Interviewer: The target is a KfrA N-terminal DNA-binding domain-containing protein from Burkholderiales, possibly just one domain of it: MRTAALARFDIQAEQTHDRVRVVMKSIQKEMAGNEGIYPYNKGKVSMAEVARRAKIHPITFHKPRYRDLGMEVKAWLEALKHGAIVGRGRVRKELGTRIREWKQLYEDLLEAHRVSETDLAHANAQLEEALRENEELRRRVADFTRQKVVPLRTTKE

The starting design is a 91-residue minibinder: SLELELEFEVDDYPVRARLVPEGPPGRYVIIFEGDFDIDDEDELYELAAKIIDRIEAEFLLRAGVIVDIDVEDFYRDDDGKYRLDVFVDVQ

Computed backbone of the complex, before any changes:
């Protein structure tokens, strides 16, 4: 005859299966509401994340009672990764948006660099002109000083 | 109480693992180490699960004892070894 302990294990296992499946559905809803991207855990959906949300330790999927459930979650994660569960159009749209953002950032950086190179060239030209003017003024001052009568230094004998 | 120590390979990683009693009856710790560099959380948990599977198999093979190991906590100690705080129920 099965004991009350064995019946309790069956009920506990059923409750765990239910919690995990509720979490899986919640994740799908959250991704669907966020253009196919999971809004938590840096966008990563994993066995560990499912377990944490179901309030079980991730290694629990190892137990014989939960092995089928673990395989179900793993297959679900693979399907989710390949876009079979949450619409590919949303994921493809998000990927397209990120590519465009990266391209724009790259183009902005190139333009900023080009402007910076142009500004540097202009500043160098201005510096060279100022140096030429300074040299000319120094020459004029030297000429002016030479036009004045300058007393000879005394020699000691 | 139960104790076990073994060396084996998991996914081509050599692993040394021990199961020793810790605290009240039924409480044990599994301490394992190996030369592996796993950053992915799911891969690390999968490795730990394979180690638990091997320990369960080893008890059946060596002693004819069916054990049920429930993990309570999993962490890395200061020596770089992995520890699993577990409850072990002998069937």
């Amino acid at each position: 005859m099965r004991t009350a302990a064995l019946a309790r294990f069956d009920i506990q296992a059923e409750q765990t299966h239910d919690r995990v499946r509720v979490v899986m559905k919640s994740i799908q809803k959250e991704m669907a509401g966020n253009e196919g991207i999971y809004p938590y855990n840096k966008g990563k959906v994993s066995m560990a994340e499912v377990a944490r949300r179901a309030k079980i330790h991730p290694i629990t999927f190892h137990k014989p009672r939960y092995r089928d459930l673990g395989m179900e979650v793993k297959a679900w994660l693979e399907a989710l990764k390949h876009g079979a569960i949450v619409g590919r159009g949303r994921v493809r749209k998000e990927l397209g948006t990120r590519i465009r953002e990266w391209k724009q950032l790259y183009e902005d950086l190139l333009e900023a660099h080009r402007v910076s190179e142009t500004d540097l060239a202009h500043a160098n030209a201005q510096l060279e002109e100022a140096l030429r003017e300074n040299e000319e003024l120094r020459r004029r001052v030297a000429d002016f000083t030479r036009q004045k009568v300058v007393p000879l230094r005394t020699t000691k004998e | 109480s139960l104790e076990l120590e073994l060396e084996f390979e998991v996914d081509d990683y050599p692993v040394r693992a021990r199961l020793v009693p810790e605290g009240p009856p039924g409480r044990y710790v599994i301490i394992f180490e190996g030369d592996f560099d796993i950053d992915d959380e799911d891969e690390l948990y999968e490795l730990a699960a394979k180690i638990i599977d091997r320990i369960e198999a080893e008890f059946l093979l060596r002693a004819g004892v069916i054990v049920d190991i429930d993990v309570e906590d999993f962490y890395r100690d200061d020596d770089g070894k992995y520890r699993l705080d577990v409850f072990v129920d002998v069937q």

Where is the site?

Designer: It spans the target's helical residues Ala5, Leu6, Arg8, Phe9, Gln12, Pro58, Ile59, His62 and Lys74, and its loop residues Thr3, His57, Lys63, Pro64 and Arg65. The starting design has no reliable placement on the target. All structures and binding effects here come from computation, not experiment.

Interviewer: What happens with tyrosine in place of Leu84, on the binder's fifth strand?

Designer: Predicted binding stays about level. The new ring rests against the target's Ile59, but that contact brings no clear gain, so we keep the starting design.

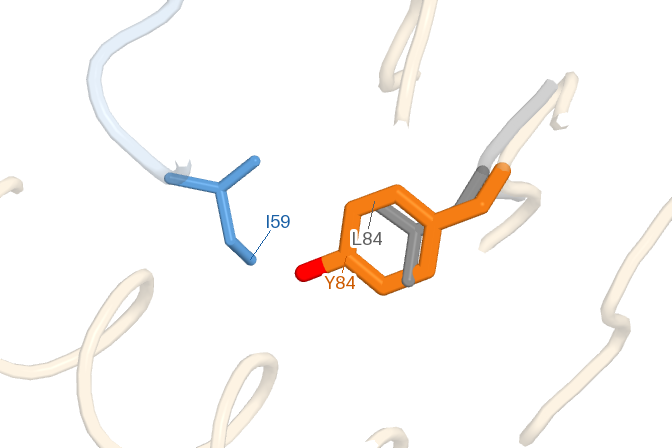
Tyrosine in place of Leu84 near the target's Ile59, with the old side chain gray, the new one orange and target residues blue. Here and below, any dashes link polar atoms that lie close in one sampled model; the description keeps to bonds found in a majority of the models.

Interviewer: And histidine in place of Asp53, in the binder's first helix?

Designer: That is predicted to boost binding. The binder now has a defined pose, with His53 lying against the target's Pro64. Proline's nonpolar ring probably suits another ring better than a charged carboxylate. This becomes the best design so far.

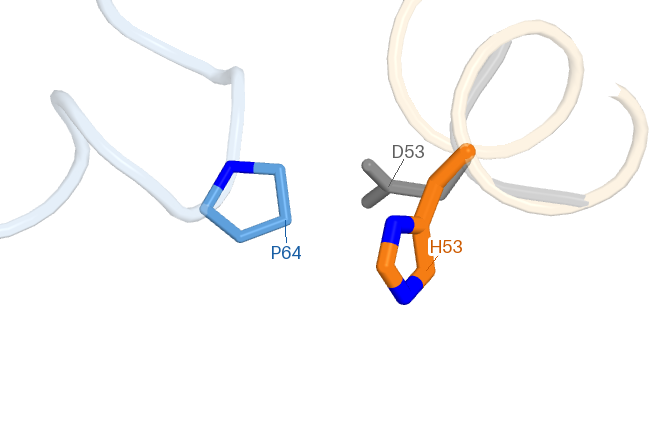
Histidine in place of Asp53 beside the target's Pro64, with the old binder overlaid.

Interviewer: What about valine in place of Ala49, a turn earlier in that helix?

Designer: It is predicted to diminish binding sharply. Ala49 sits against the target's His62, and with valine the binder has no dependable pose. The contacts don't reveal why, and the edit is dropped.

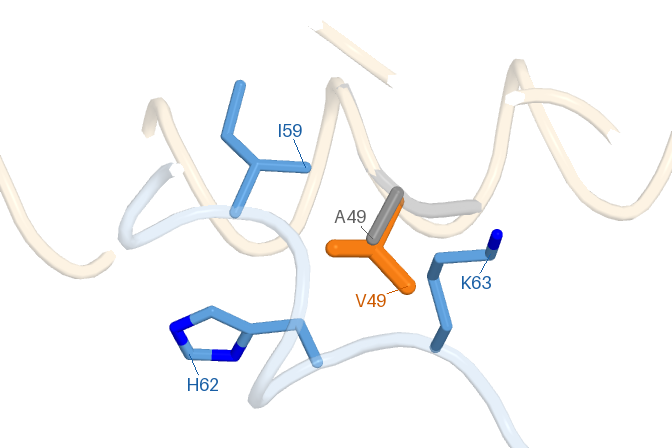
Valine in place of Ala49, overlaid near the target's Ile59, His62 and Lys63.

Interviewer: Suppose the binder has leucine in place of Glu56, in the first helix, and methionine in place of Asp89, on the fifth strand.

Designer: Together they are predicted to diminish binding greatly, and the pose becomes uncertain. Glu56 only grazes the target's Lys63, whereas Asp89 forms a salt bridge with the target's Arg8 and lies against its Phe9. Losing that charge pair is a plausible cause, though the edits aren't separated. Neither stays.

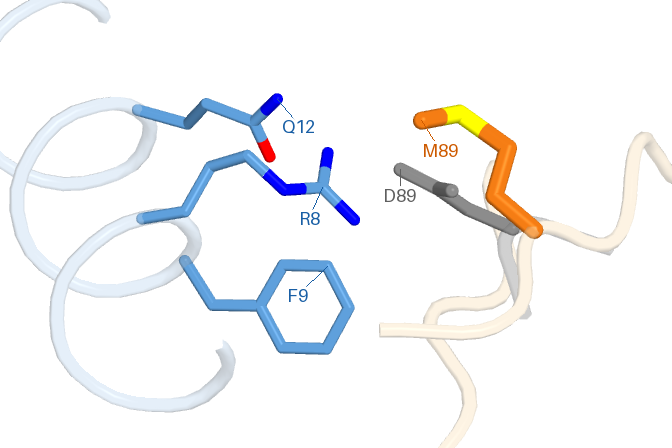
Methionine in place of Asp89, overlaid near the target's Arg8, Phe9 and Gln12.

Interviewer: How about threonine in place of Asp73, on the fourth strand, with methionine in place of Gln91, at the binder's end?

Designer: Little change in binding is predicted. Position 73 still brushes the target's His57, but Met91 has no steady contact where glutamine meets the target's Ala5.

The pose also shifts. The binder's Glu41 gains contact with the target's Ala48 and a salt bridge to its Arg52. The binder's Asp42 trades bonds to the target's His62 and Lys74 for one to the backbone of its Met47, and His53 leaves the target's Pro64. Gains and losses seem to cancel, and neither edit is kept.

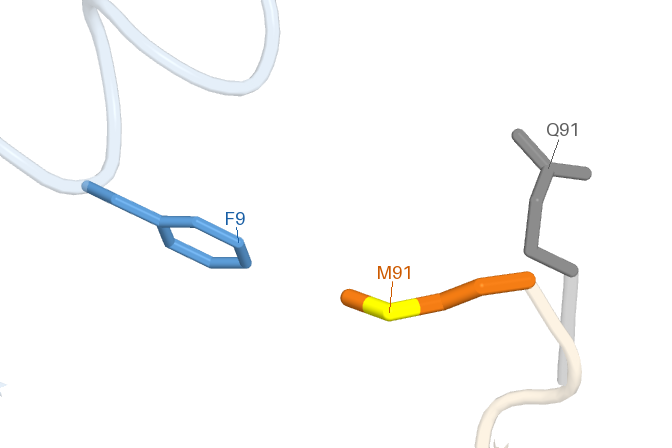
Methionine in place of Gln91 near the target's Phe9, with the old binder overlaid.

Interviewer: What if valine in place of Ala49 comes with alanine in place of Gln91?

Designer: The pair is predicted to boost binding, and both edits carry forward. Val49 reaches the target's Ile59 and Lys63 as well as His62, while Ala91 touches the target's Phe9 as well as Ala5. The binder's Asp42 and Glu46 settle against the target's His62, and the backbone of its Val90 hydrogen-bonds to the target's Arg8, although its Ile66 leaves the target's Phe9.

Valine alone fares badly, so its value depends on context. Perhaps the smaller terminal residue lets the binder seat itself in a way that accommodates it.

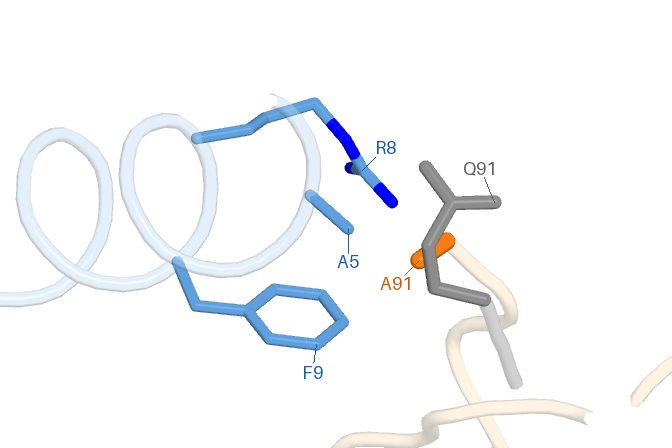
Alanine in place of Gln91 beside the target's Ala5, Arg8 and Phe9.

Interviewer: What does leucine in place of the binder's Asp73 do?

Designer: It is predicted to diminish binding substantially. Either residue just skims the target's His57, so the visible changes lie elsewhere. The binder's Ile66 gains the target's Ala5 and Phe9, while its Asp42 loses the target's His62 and Lys74. Leucine may disturb how the helix sits, but the local contacts don't explain it. Asp73 stays.

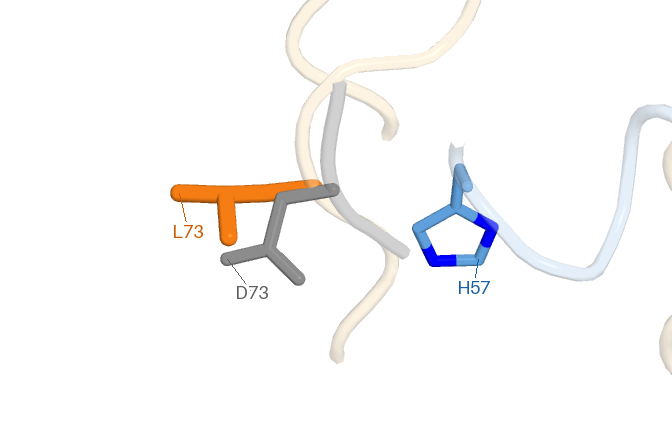
Leucine in place of Asp73 near the target's His57.

Interviewer: And threonine in place of both Val71 and Asp73, along the binder's fourth strand?

Designer: That is predicted to diminish binding steeply, leaving no trustworthy pose. Val71 nestles against the target's His57 and Ile59, and threonine swaps one of its methyl groups for a hydroxyl, probably a poor match for isoleucine. Peripheral position 73 could contribute too, so both edits are set aside.

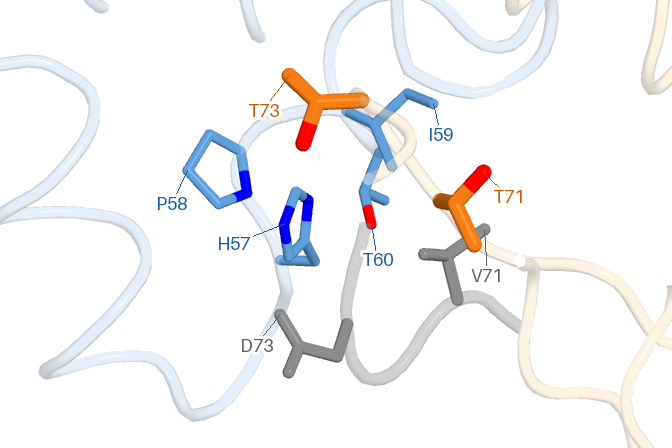
Threonine in place of Val71 and Asp73, overlaid near the target's His57, Pro58, Ile59 and Thr60.

Interviewer: What about methionine in place of the binder's Val71?

Designer: This too is predicted to diminish binding heavily. Valine's fit against the target's His57 and Ile59 gives way to an uncertain pose. Methionine is nonpolar but longer and more flexible, which suggests that shape matters here. Valine, which also favors strands, remains.

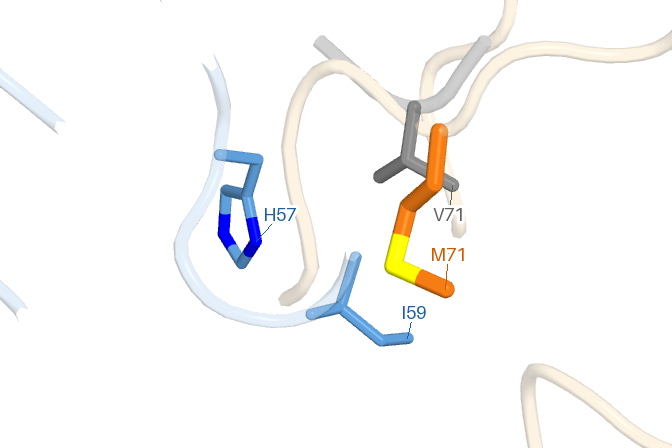
Methionine in place of Val71, overlaid near the target's His57 and Ile59.

Interviewer: And glutamine in place of Val71, with tryptophan in place of Val90 on the binder's fifth strand?

Designer: They are predicted to diminish binding severely and are not kept. No convincing pose remains to preserve Val71's packing or Val90's backbone bond to the target's Arg8. A longer, polar residue at 71 fits the pattern of losses there, but the bulky tryptophan may share responsibility.

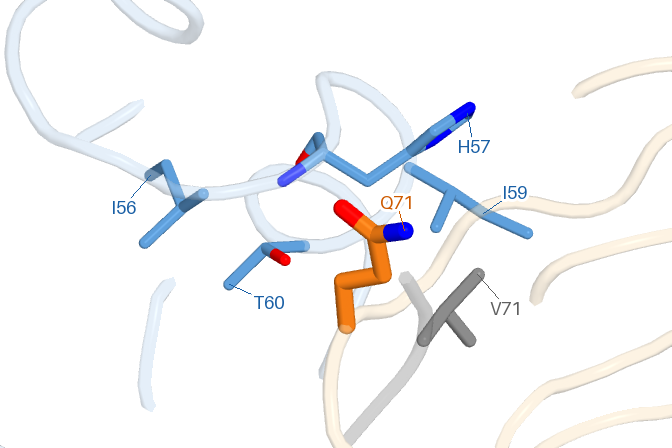
Glutamine in place of Val71, overlaid near the target's Ile56, His57, Ile59 and Thr60.

Interviewer: Back in the binder's first helix, what about threonine in place of Asp42?

Designer: Binding is predicted to hold roughly steady. Threonine still leans on the target's His62 but gives up aspartate's hydrogen bond to it and the salt bridge to the target's Lys74. Those bonds therefore look dispensable, perhaps because water competes for them. With no gain, Asp42 stays.

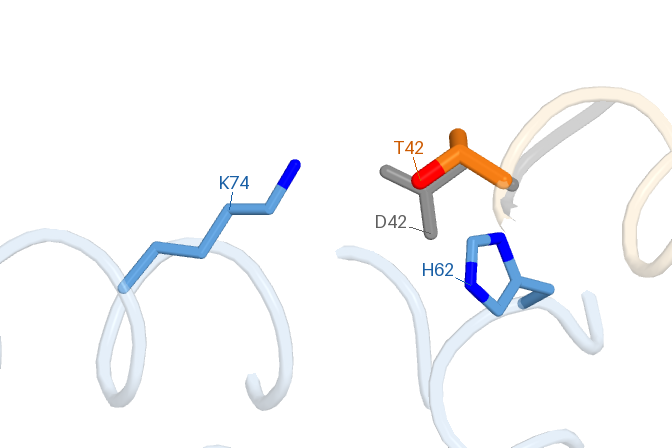
Threonine in place of Asp42 near the target's His62 and Lys74.

Interviewer: What comes of serine in place of Glu46, in that helix, and lysine in place of Glu72, on the fourth strand?

Designer: The combination is predicted to boost binding and becomes the best design so far. Glu46 packs against and hydrogen-bonds to the target's His62, which serine hardly reaches, and the binder's Asp42 also loses its packing there. Position 72 stays at the fringe of the target's His57. These contacts don't account for the gain, and neither edit can be credited alone.

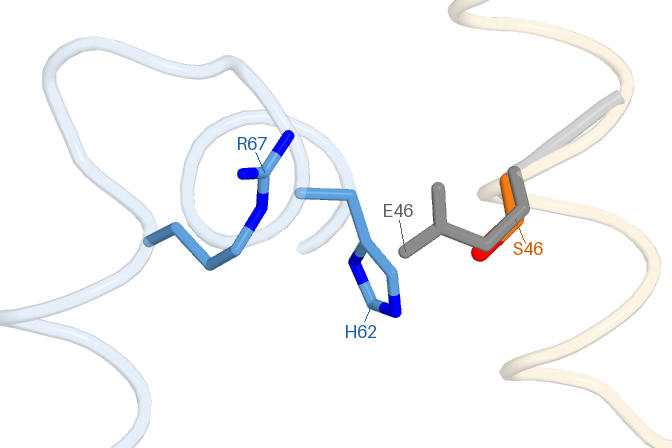
Serine in place of Glu46 near the target's His62 and Arg67.

Interviewer: And tyrosine in place of the binder's Val90?

Designer: It leaves predicted binding essentially unchanged. The hydrogen bond to the target's Arg8 survives, as it uses the binder's backbone and needs no particular side chain. Neighboring Ala91 slips off the target's Phe9, and we keep valine.

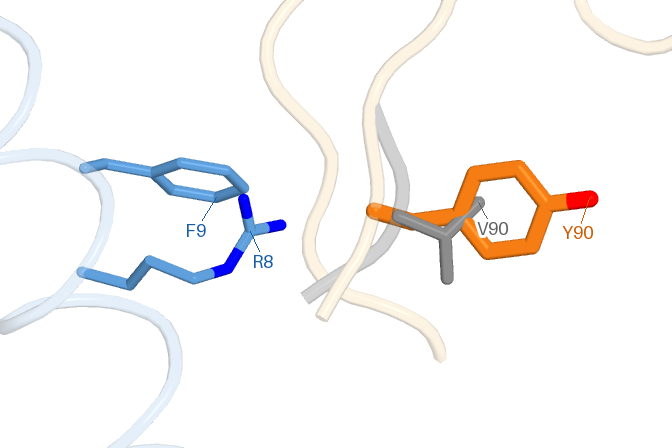
Tyrosine in place of Val90 near the target's Arg8 and Phe9.

Interviewer: What about leucine in place of the binder's His53?

Designer: Leucine is predicted to boost binding, and it is adopted. Both side chains pack against the target's Pro64, so the difference probably lies in the quality of that contact. Aspartate, histidine and leucine form an increasingly nonpolar series, which suits a proline surface. Leucine also favors helices.

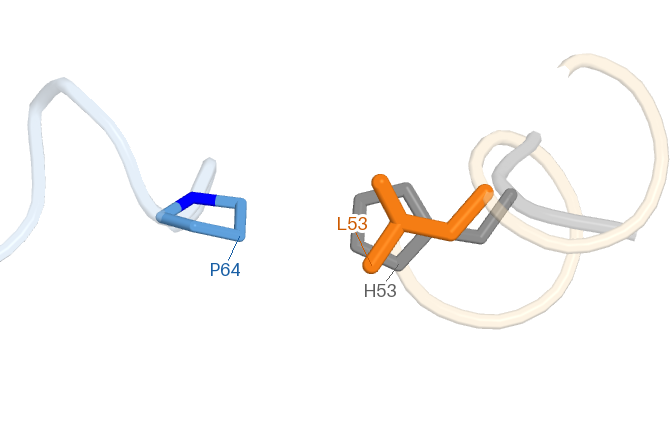
Leucine in place of His53 beside the target's Pro64.

Interviewer: How does the binder fare with glutamine in place of Asp42 and lysine in place of Ala91?

Designer: Those edits are predicted to diminish binding markedly, and both are discarded. With the pose now doubtful, neither Asp42's bonds to the target's His62 and Lys74 nor Ala91's packing on its Ala5 and Phe9 can be counted on. Since threonine is tolerated at 42, I suspect the long, positive lysine near the target's Arg8, but glutamine isn't cleared.

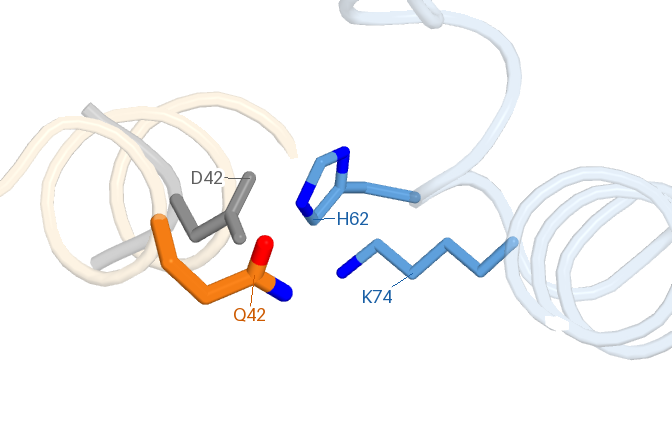
Glutamine in place of Asp42, overlaid near the target's His62 and Lys74.

Interviewer: And leucine in place of Ser46 with glutamine in place of Val49, both in the binder's first helix?

Designer: This design is predicted to diminish binding. Leu46, like serine, scarcely meets the target's His62. Gln49 keeps valine's contacts with the target's Ile59, His62 and Lys63 and adds a hydrogen bond to Ile59's backbone. The binder's Phe74 also reaches the target's Ile59, while its Asp42 loses the bond to the target's His62. Burying a polar amide may cost more than the new bond repays, though leucine could also matter. Neither is retained.

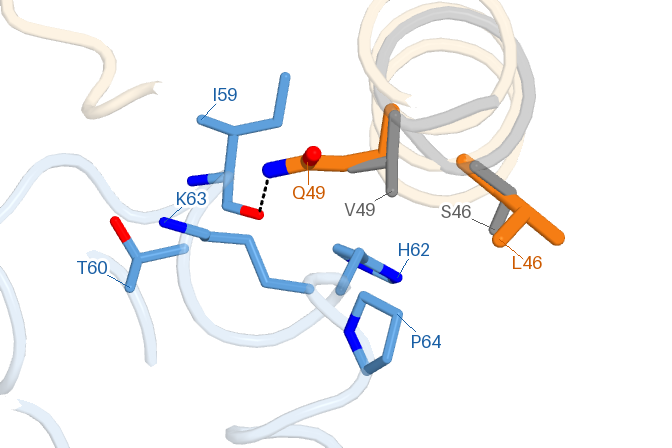
Glutamine in place of Val49 and leucine in place of Ser46, near the target's Ile59, Thr60, His62, Lys63 and Pro64.

Interviewer: What about glutamate in place of Tyr45, in the same helix, and lysine in place of Asp89?

Designer: They are predicted to diminish binding considerably. Tyr45 spreads across the target's His57, Pro58, Ile59 and His62. Glutamate hydrogen-bonds to His62 and still touches Ile59, but leaves His57 and Pro58 behind. Lys89 keeps a hydrogen bond to the target's Gln12 yet loses its Phe9 and the salt bridge to its Arg8, which carries the same charge as lysine. Either edit could be costly, and neither is kept.

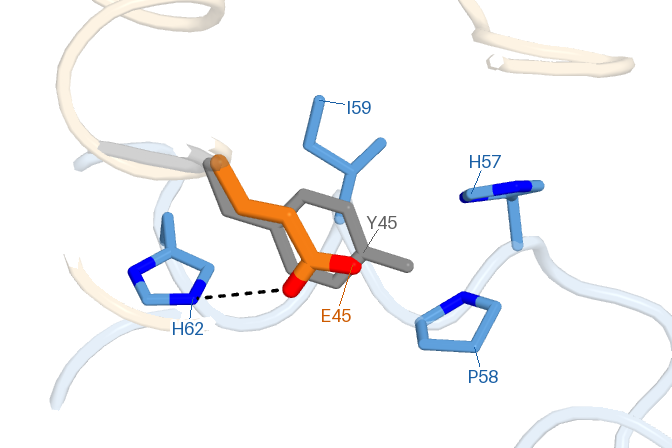
Glutamate in place of Tyr45 near the target's His57, Pro58, Ile59 and His62.

Interviewer: Which design is best overall?

Designer: The one with serine in place of Glu46, valine in place of Ala49, leucine in place of Asp53, lysine in place of Glu72 and alanine in place of Gln91. It has a confidently modelled interface and is predicted to bind far better than the start: SLELELEFEVDDYPVRARLVPEGPPGRYVIIFEGDFDIDDEDELYSLAVKIILRIEAEFLLRAGVIVDIDVKDFYRDDDGKYRLDVFVDVA

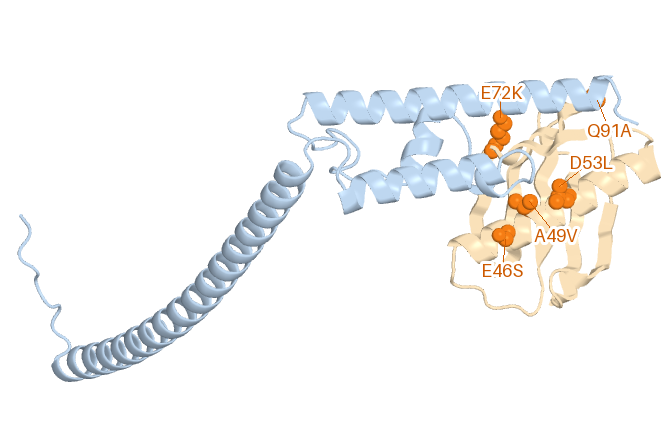
The final complex, with the target pale blue, the binder pale orange and side chains that differ from the start as orange spheres.

Interviewer: So what does this target want from a binder?

Designer: The predictions favor nonpolar cover over the target's stretch from His57 to Pro64. On the binder, that means a broad aromatic ring at 45, a compact valine at 71, leucine at 53, and valine at 49 when paired with a small alanine at 91.

They also favor an acidic residue at binder position 89 facing the target's Arg8, supported by Val90's backbone bond. The binder's Asp68 adds packing on the target's Phe9 and a salt bridge to its Lys63, which also bonds to the backbone of the binder's Ile69, though no edit probes those positions. Ser46 and Lys72 are favored as a pair, while binder position 42 tolerates threonine and 90 tolerates tyrosine.

The predictions argue against longer or polar residues at binder position 71 and leucine at 73. Less certainly, since these edits come in pairs, they discourage polar replacements at 45 and 49, losing the acid at 89, and lysine at 91.